The target was the Spore coat protein U/FanG domain-containing protein from Planctobacterium marinum.

Target sequence: MKYASGSALVAIVTIAALQANAKISLEDTAQTSFDIGGEIAAECKVSNATSDNATSLDLSNASAQTAGTLSVWCNTGQNVADTTYSSANNGFLIDESGNQIAYNINVGDQANSLSLSSPQTVQQANGTGTGGDSEATDVAIIPQVNGFESSGSYSDTISVTVTYN

Starting nanobody, numbered sequentially along the chain: QVQLQESGGGSVQPGGSLTLSCAASGYTKKINAMGWFRQAPGKENEGVAAILILTGSATYADSVKGRFTISRDNAKDTVYLRMNSLKPEDTAIYYCASAQAMNLDPDQYDYWGQGTQVTVSS

Backbone model:
Amino acid sequence: MKYASGSALVAIVTIAALQANAKISLEDTAQTSFDIGGEIAAECKVSNATSDNATSLDLSNASAQTAGTLSVWCNTGQNVADTTYSSANNGFLIDESGNQIAYNINVGDQANSLSLSSPQTVQQANGTGTGGDSEATDVAIIPQVNGFESSGSYSDTISVTVTYN
Amino acid sequence: QVQLQESGGGSVQPGGSLTLSCAASGYTKKINAMGWFRQAPGKENEGVAAILILTGSATYADSVKGRFTISRDNAKDTVYLRMNSLKPEDTAIYYCASAQAMNLDPDQYDYWGQGTQVTVSS
């Protein structure tokens, strides 16, 4: 640990050893105590692991296809966090010509077939405690397709925001 | 199946207050969010407020922020909408609905109540 001095002058109460006449009294015991303390601010962390298939989904298939996983951790000691999913294209995969394929998502076992036409907030399990995150939550894509979609390269971006409370 | 029953509607003068209740029954384990929606004559159904059942986090339409408060009582499987400072524009049929996620989009809600009328008239 390096003790580089900061420019900010702190009011360090240097307890100069005032030779205060701390006398032992008849009421004193063989024990004494003093308090210590500090604070850790509340925070959340989120990460993802995208599957190799996330950019090569089978858009002719209306079944759920896992696109990746999310890991969530908050230091607040609760096992649930608010996790908000939003889509850059409001729940559509869009190709270079402007053709659109609607899609829904599954979020683990907690929520099925959610549309991202607007942001969706789910109550999602998180890791807690000293070990960091615990379990990854699968995010699956469900294309809303019937087989008559135009050819093209379709894409979207899903953003995930985690808050505690 | 989930069943939702609203109550508490009625007529008030502008500036008045009402509290709506929505009791859930049936298979409530799939309910993660509940919301209040309203439909005025000739208008689309619109989100008013929603709440996450476990965490209690809530969201509101801009038109009602600061005037309406959503809350829940999980022991009774009931959510409330306290409506203060009511305006004639708040006149509508108010619906309770449940979903797997919180949002203000009526198309995202799975189960719906029958609705209760709120009328604010001068």

All structures and effects on binding described here were computed, and none has been checked by experiment.

The first mutant combined L54V and T55R in CDR2 with D105I in CDR3, and was predicted to bind worse than the starting nanobody. Originally, L54 packed against target V80, T55 hydrogen-bonded to target D82, and the backbone of both bonded to target Q123. D105 bonded to target S117. Arginine might seem a natural partner for D82, but the mutant could not be placed reliably on the target, and no single mutation could be blamed. The starting nanobody remained the working design.

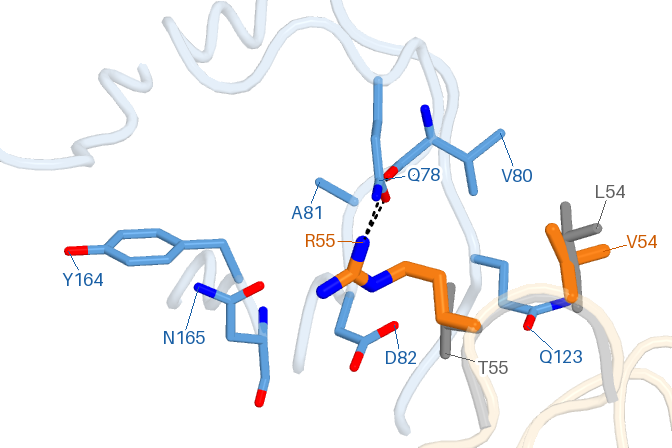
T55R and L54V near target V80, D82 and Q123, with old side chains in gray, new ones in orange and target residues in blue. The close-ups each come from a single predicted structure, whose polar contacts are dashed; only those that persist from model to model count as bonds in the text.

Pairing L52R with L54I in CDR2 was predicted to be strongly deleterious. L52 had rested against target D82 and Q123, and L54 against V80. Isoleucine kept position 54 hydrophobic, while arginine brought length and charge to position 52. With no dependable model of the complex, their effects could not be separated.

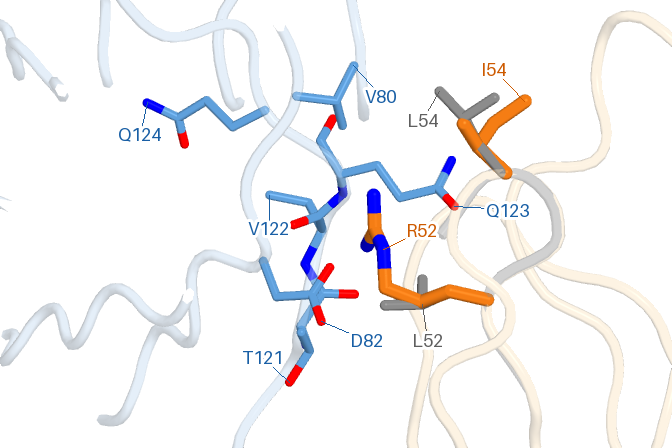
L54I and L52R, overlaid on the working design's pose, near target V80, D82 and Q123.

Q108R, in CDR3, came out far behind in the prediction. The glutamine had hydrogen-bonded to target S115, S117 and Q120, also packing against S115 and Q120. The arginine mutant found no convincing binding position, suggesting that a longer, positively charged side chain was hard to accommodate beside this serine-rich loop.

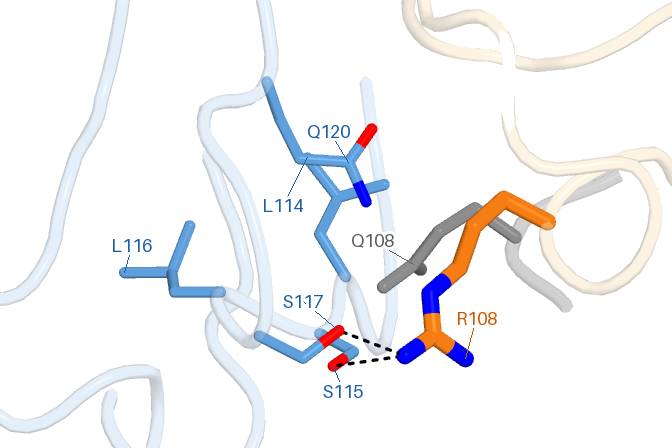
Q108R beside target S115, S117 and Q120.

The mutant carrying T55A and D105E was predicted to bind worse. Alanine kept the backbone hydrogen bond to target Q123 but gave up threonine's bond and packing with D82, and the neighboring binder residue L54 lost contact with target V80. E105 packed against target S118 instead of bonding to S117. The CDR2 losses were the likelier cause, although T55A was not tried alone.

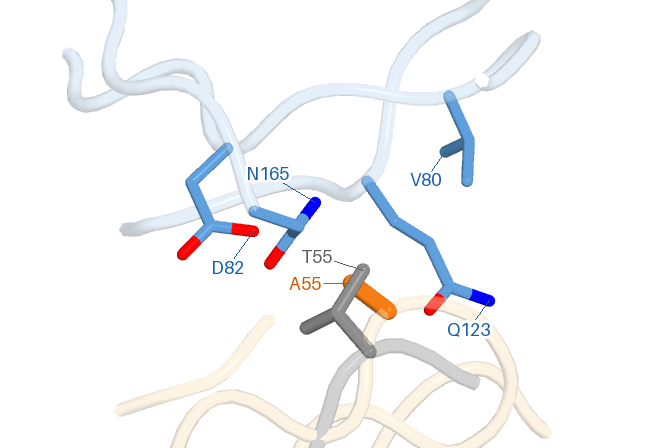
T55A near target V80, D82 and Q123.

L54Y together with Q108T was predicted to bind much worse. A large aromatic ring replaced the leucine on target V80, and a short, branched side chain replaced the glutamine that reached target S115, S117 and Q120. Crowding at one site or lost reach at the other might have been responsible, but the modeled complex was too uncertain to tell.

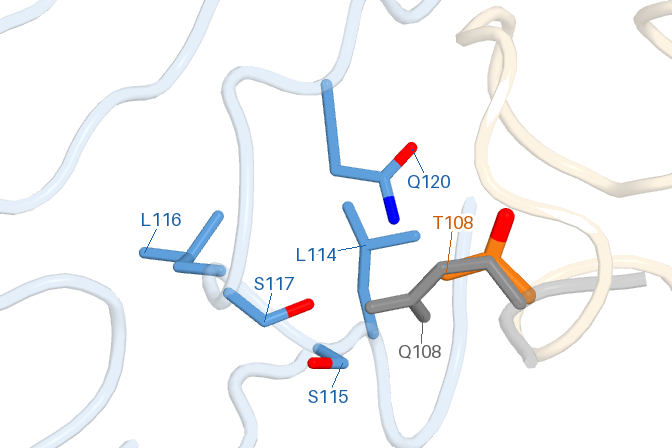
Q108T next to target S115, S117 and Q120.

Two prolines, L52P and D105P, put the next mutant far behind in the prediction. They replaced the leucine lying against target D82 and Q123 and the aspartate bonded to target S117. Proline also restricts the backbone and lacks an amide hydrogen, so either loop may have been distorted. No trustworthy arrangement on the target emerged.

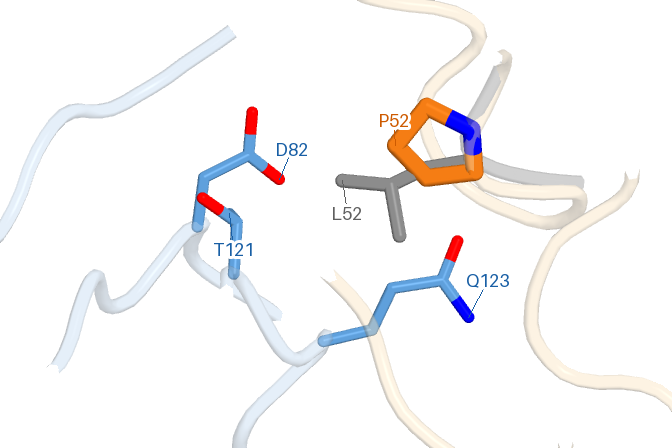
L52P, superimposed on the working design's pose, with target D82, T121 and Q123.

The combination of N32D, L52V and D105N was also predicted to be strongly deleterious. N32, in CDR1, had hydrogen-bonded to the backbone of target Q110, and aspartate lacks asparagine's donor group. Valine shortened the side chain facing target D82 and Q123, while D105N removed a charge beside target S117. Each change was chemically modest, yet together they left the binding position unresolved.

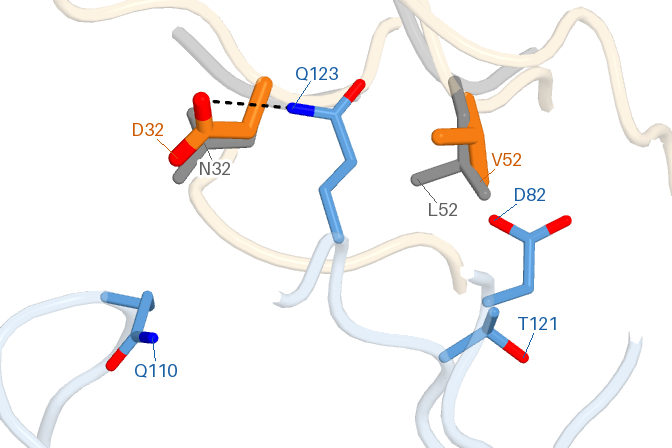
L52V and N32D near target D82, Q110 and Q123.

L52R on its own was predicted to bind much worse, again without a reliable complex. It was therefore sufficient to account for the earlier result with L54I. Although leucine had touched the acidic target D82, a positive charge was no substitute, perhaps because this spot depended on close shape matching with D82 and Q123.

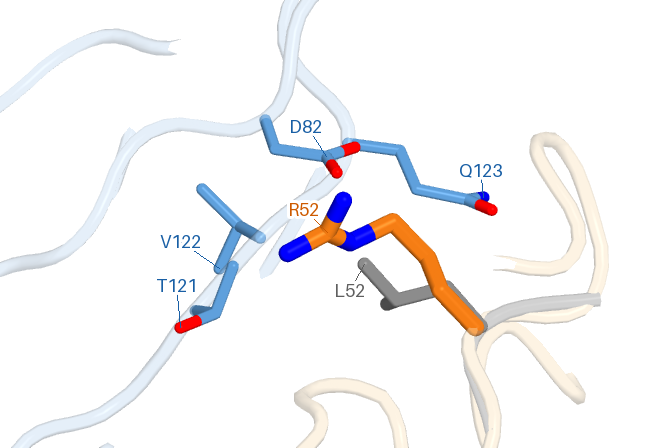
L52R, laid onto the working design's pose, near target D82, T121 and Q123.

D105T was predicted to be neutral. The aspartate's hydrogen bond to target S117 gave way to one between threonine and target S118, while binder Q108 stopped packing against target S115. One polar contact seemed to compensate for another, and the mutation was not kept.

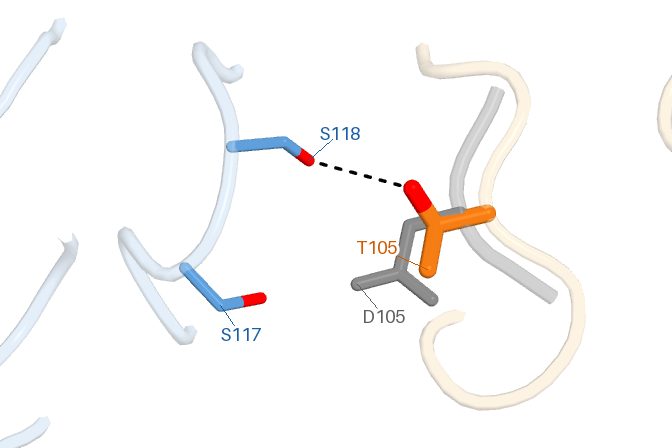
D105T beside target S117 and S118.

Reversing the charge with D105R came out about level in the prediction, leaving the working design unchanged. Arginine only grazed target S117 and S118, and binder Q108 again lost its packing on S115. Apparently neither the negative charge nor the original hydrogen bond to S117 was essential.

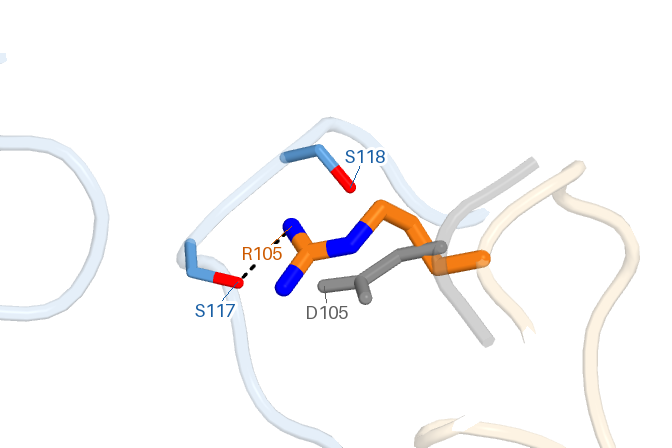
D105R facing target S117 and S118.

S57K, in CDR2, was predicted to be highly deleterious. Serine had hydrogen-bonded to target D82, and lysine could in principle have formed a salt bridge there. Instead, the mutant had no well-defined position on the target. A small hydroxyl probably reached the carboxylate at a distance too short for lysine to use.

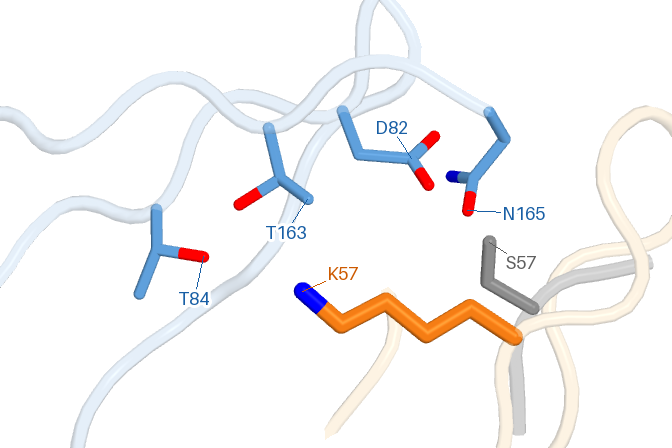
S57K near target D82, T84 and N165.

L52F came out far behind in the prediction. Phenylalanine preserved the hydrophobic character of the leucine that packed on target D82 and Q123, but no credible complex resulted. Together with the arginine result, this suggested that leucine's size and shape mattered, and that hydrophobicity alone was not enough.

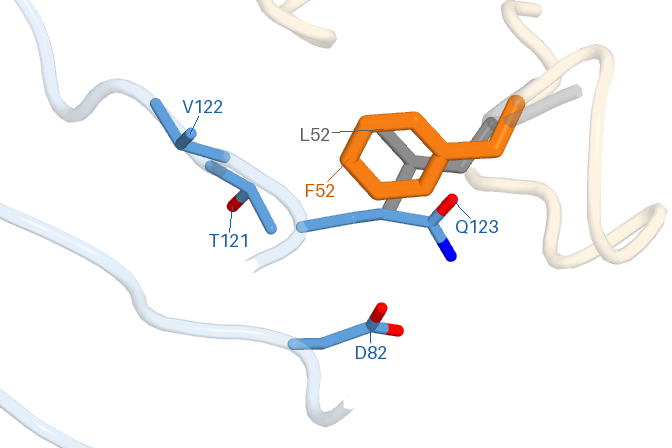
L52F with target D82, T121 and Q123.

L54I alone was predicted to bind better and was adopted into the working design. Isoleucine retained the packing on target V80 and the backbone hydrogen bond to Q123, and now packed against Q123 as well. Moving the branch point closer to the backbone seemed to improve the fit at no cost in size. This benefit had been hidden when L52R was present.

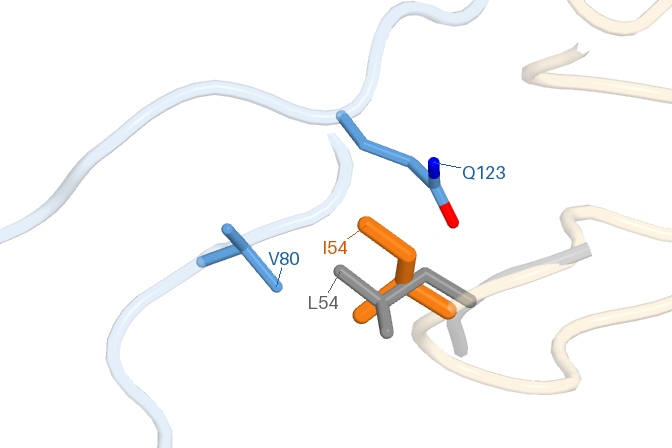
L54I between target V80 and Q123.

M102L, in CDR3, was predicted to bind much worse than the new working design. Like methionine, leucine packed against target T121 and kept a backbone-to-backbone hydrogen bond with it, so the local contacts did not explain the result. Elsewhere, binder L52 lost its packing on target D82, and binder Q108 lost its bonds to target S117 and Q120. The branched leucine may have seated the nanobody differently from the more flexible methionine.

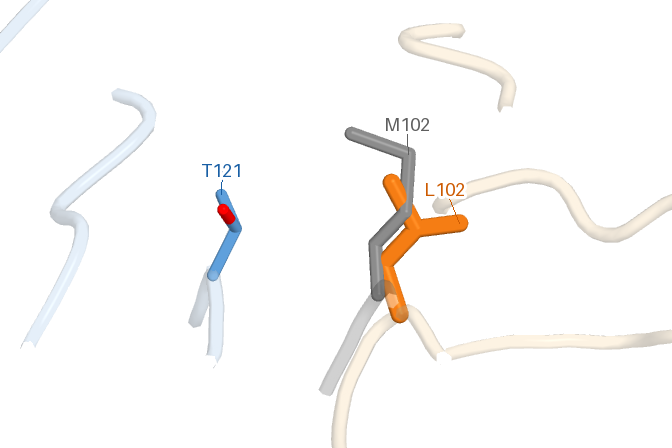
M102L against target T121.

M34V with Q108L came out ahead in the prediction, and both mutations were carried forward. Position 34, in CDR1, had no consistent contact with the target before or after. L108 gave up glutamine's hydrogen bonds to target S115, S117 and Q120 and simply packed against Q120. Those bonds were evidently dispensable in this combination, perhaps because surface polar groups can bond to water just as well. The gain could have come from leucine's packing, an internal effect of valine, or both.

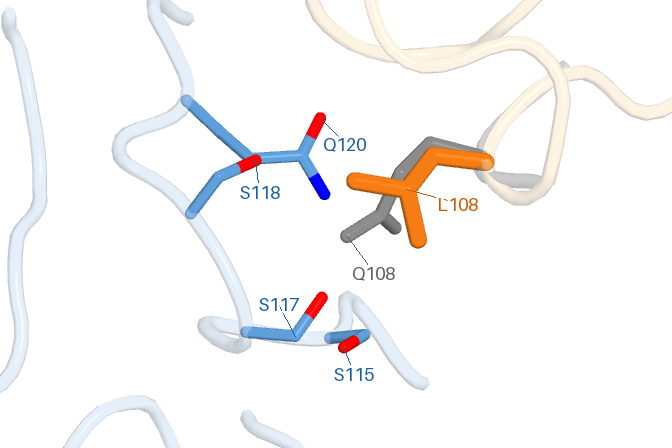
Q108L near target S115, S117 and Q120.

D105E was predicted to be beneficial and joined the working design. By this stage, D105 made only glancing contact with target S117 and S118. Glutamate, longer by one methylene, packed against S118. Since threonine and arginine had been neutral in an earlier background, the gain probably reflected a suitable reach more than charge. It also added to the suspicion that T55A had been the harmful partner when D105E first appeared.

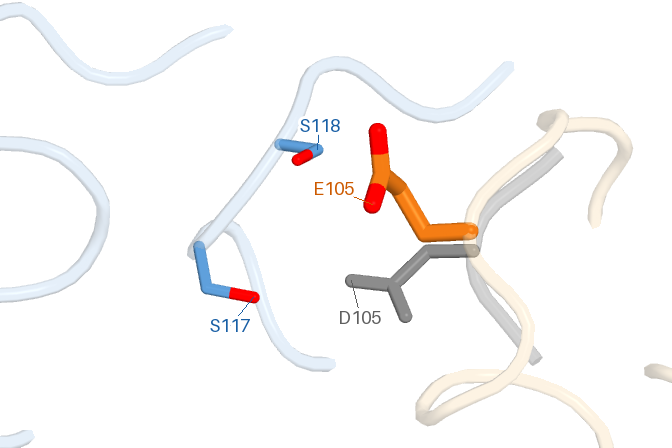
D105E alongside target S117 and S118.

The mutant combining N32S, I53T and Q100D was predicted to bind better, and all three were kept. S32 lost asparagine's hydrogen bond to the backbone of target Q110 and only brushed Q110 and Q123. T53, in CDR2, kept isoleucine's backbone bond to target Q123. D100, in CDR3, packed on target A111 and bonded to the backbone of N112, as glutamine had. Binder L52 also lost its packing on target D82. These contacts did not explain the gain, and no individual mutation could be credited.

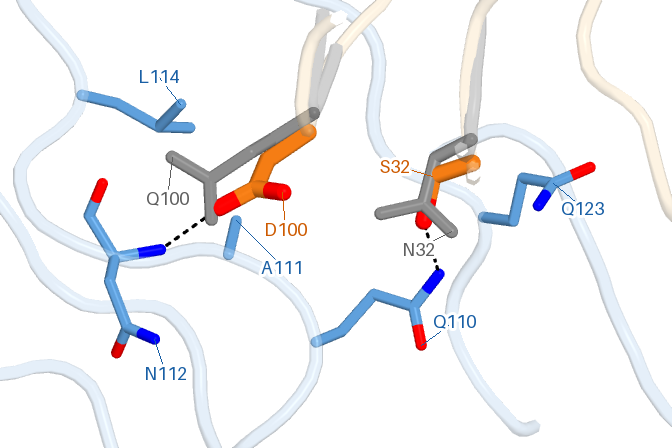
Q100D and N32S near target Q110, A111, N112 and Q123.

This mutant was the best design overall. It carried N32S, M34V, I53T, L54I, Q100D, D105E and Q108L, had a confidently modeled interface, and was predicted to bind much better than the starting nanobody.

Final sequence: QVQLQESGGGSVQPGGSLTLSCAASGYTKKISAVGWFRQAPGKENEGVAAILTITGSATYADSVKGRFTISRDNAKDTVYLRMNSLKPEDTAIYYCASADAMNLEPDLYDYWGQGTQVTVSS

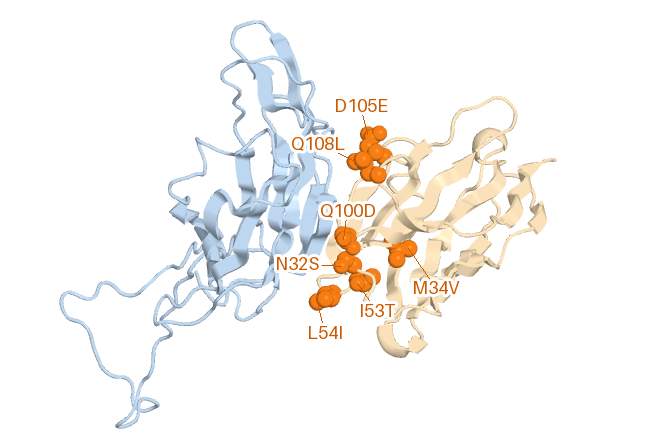
The whole final complex, with the target in pale blue, the binder in pale orange and side chains that differ from the start as orange spheres.

The predictions favored a binder that fitted closely against the target's strands with two loops. In CDR2, backbone hydrogen bonds from positions 53 to 55 held target Q123. The preferred side chains were leucine at 52 against target T121 and Q123, isoleucine at 54 against V80 and Q123, and the small hydroxyl-bearing T55 and S57 bonded to D82. In CDR3, methionine was favored over leucine at 102, where the backbone paired with target T121. Around it, D100 met target A111 and N112, A101 packed on L114 and Q120, and N103 bonded to Q120, although positions 101 and 103 were never varied.

The target's serine-rich loop offered more freedom. Binder position 105 tolerated threonine or arginine, and the predictions favored glutamate reaching S118. Leucine was acceptable at 108 alongside M34V, though it had no steady target contact in the final model. The predictions argued against arginine at 108, against arginine or phenylalanine at 52, and against lysine at 57. Throughout, they favored preserving the snug fit around target D82 over trying to match its charge with a long basic side chain.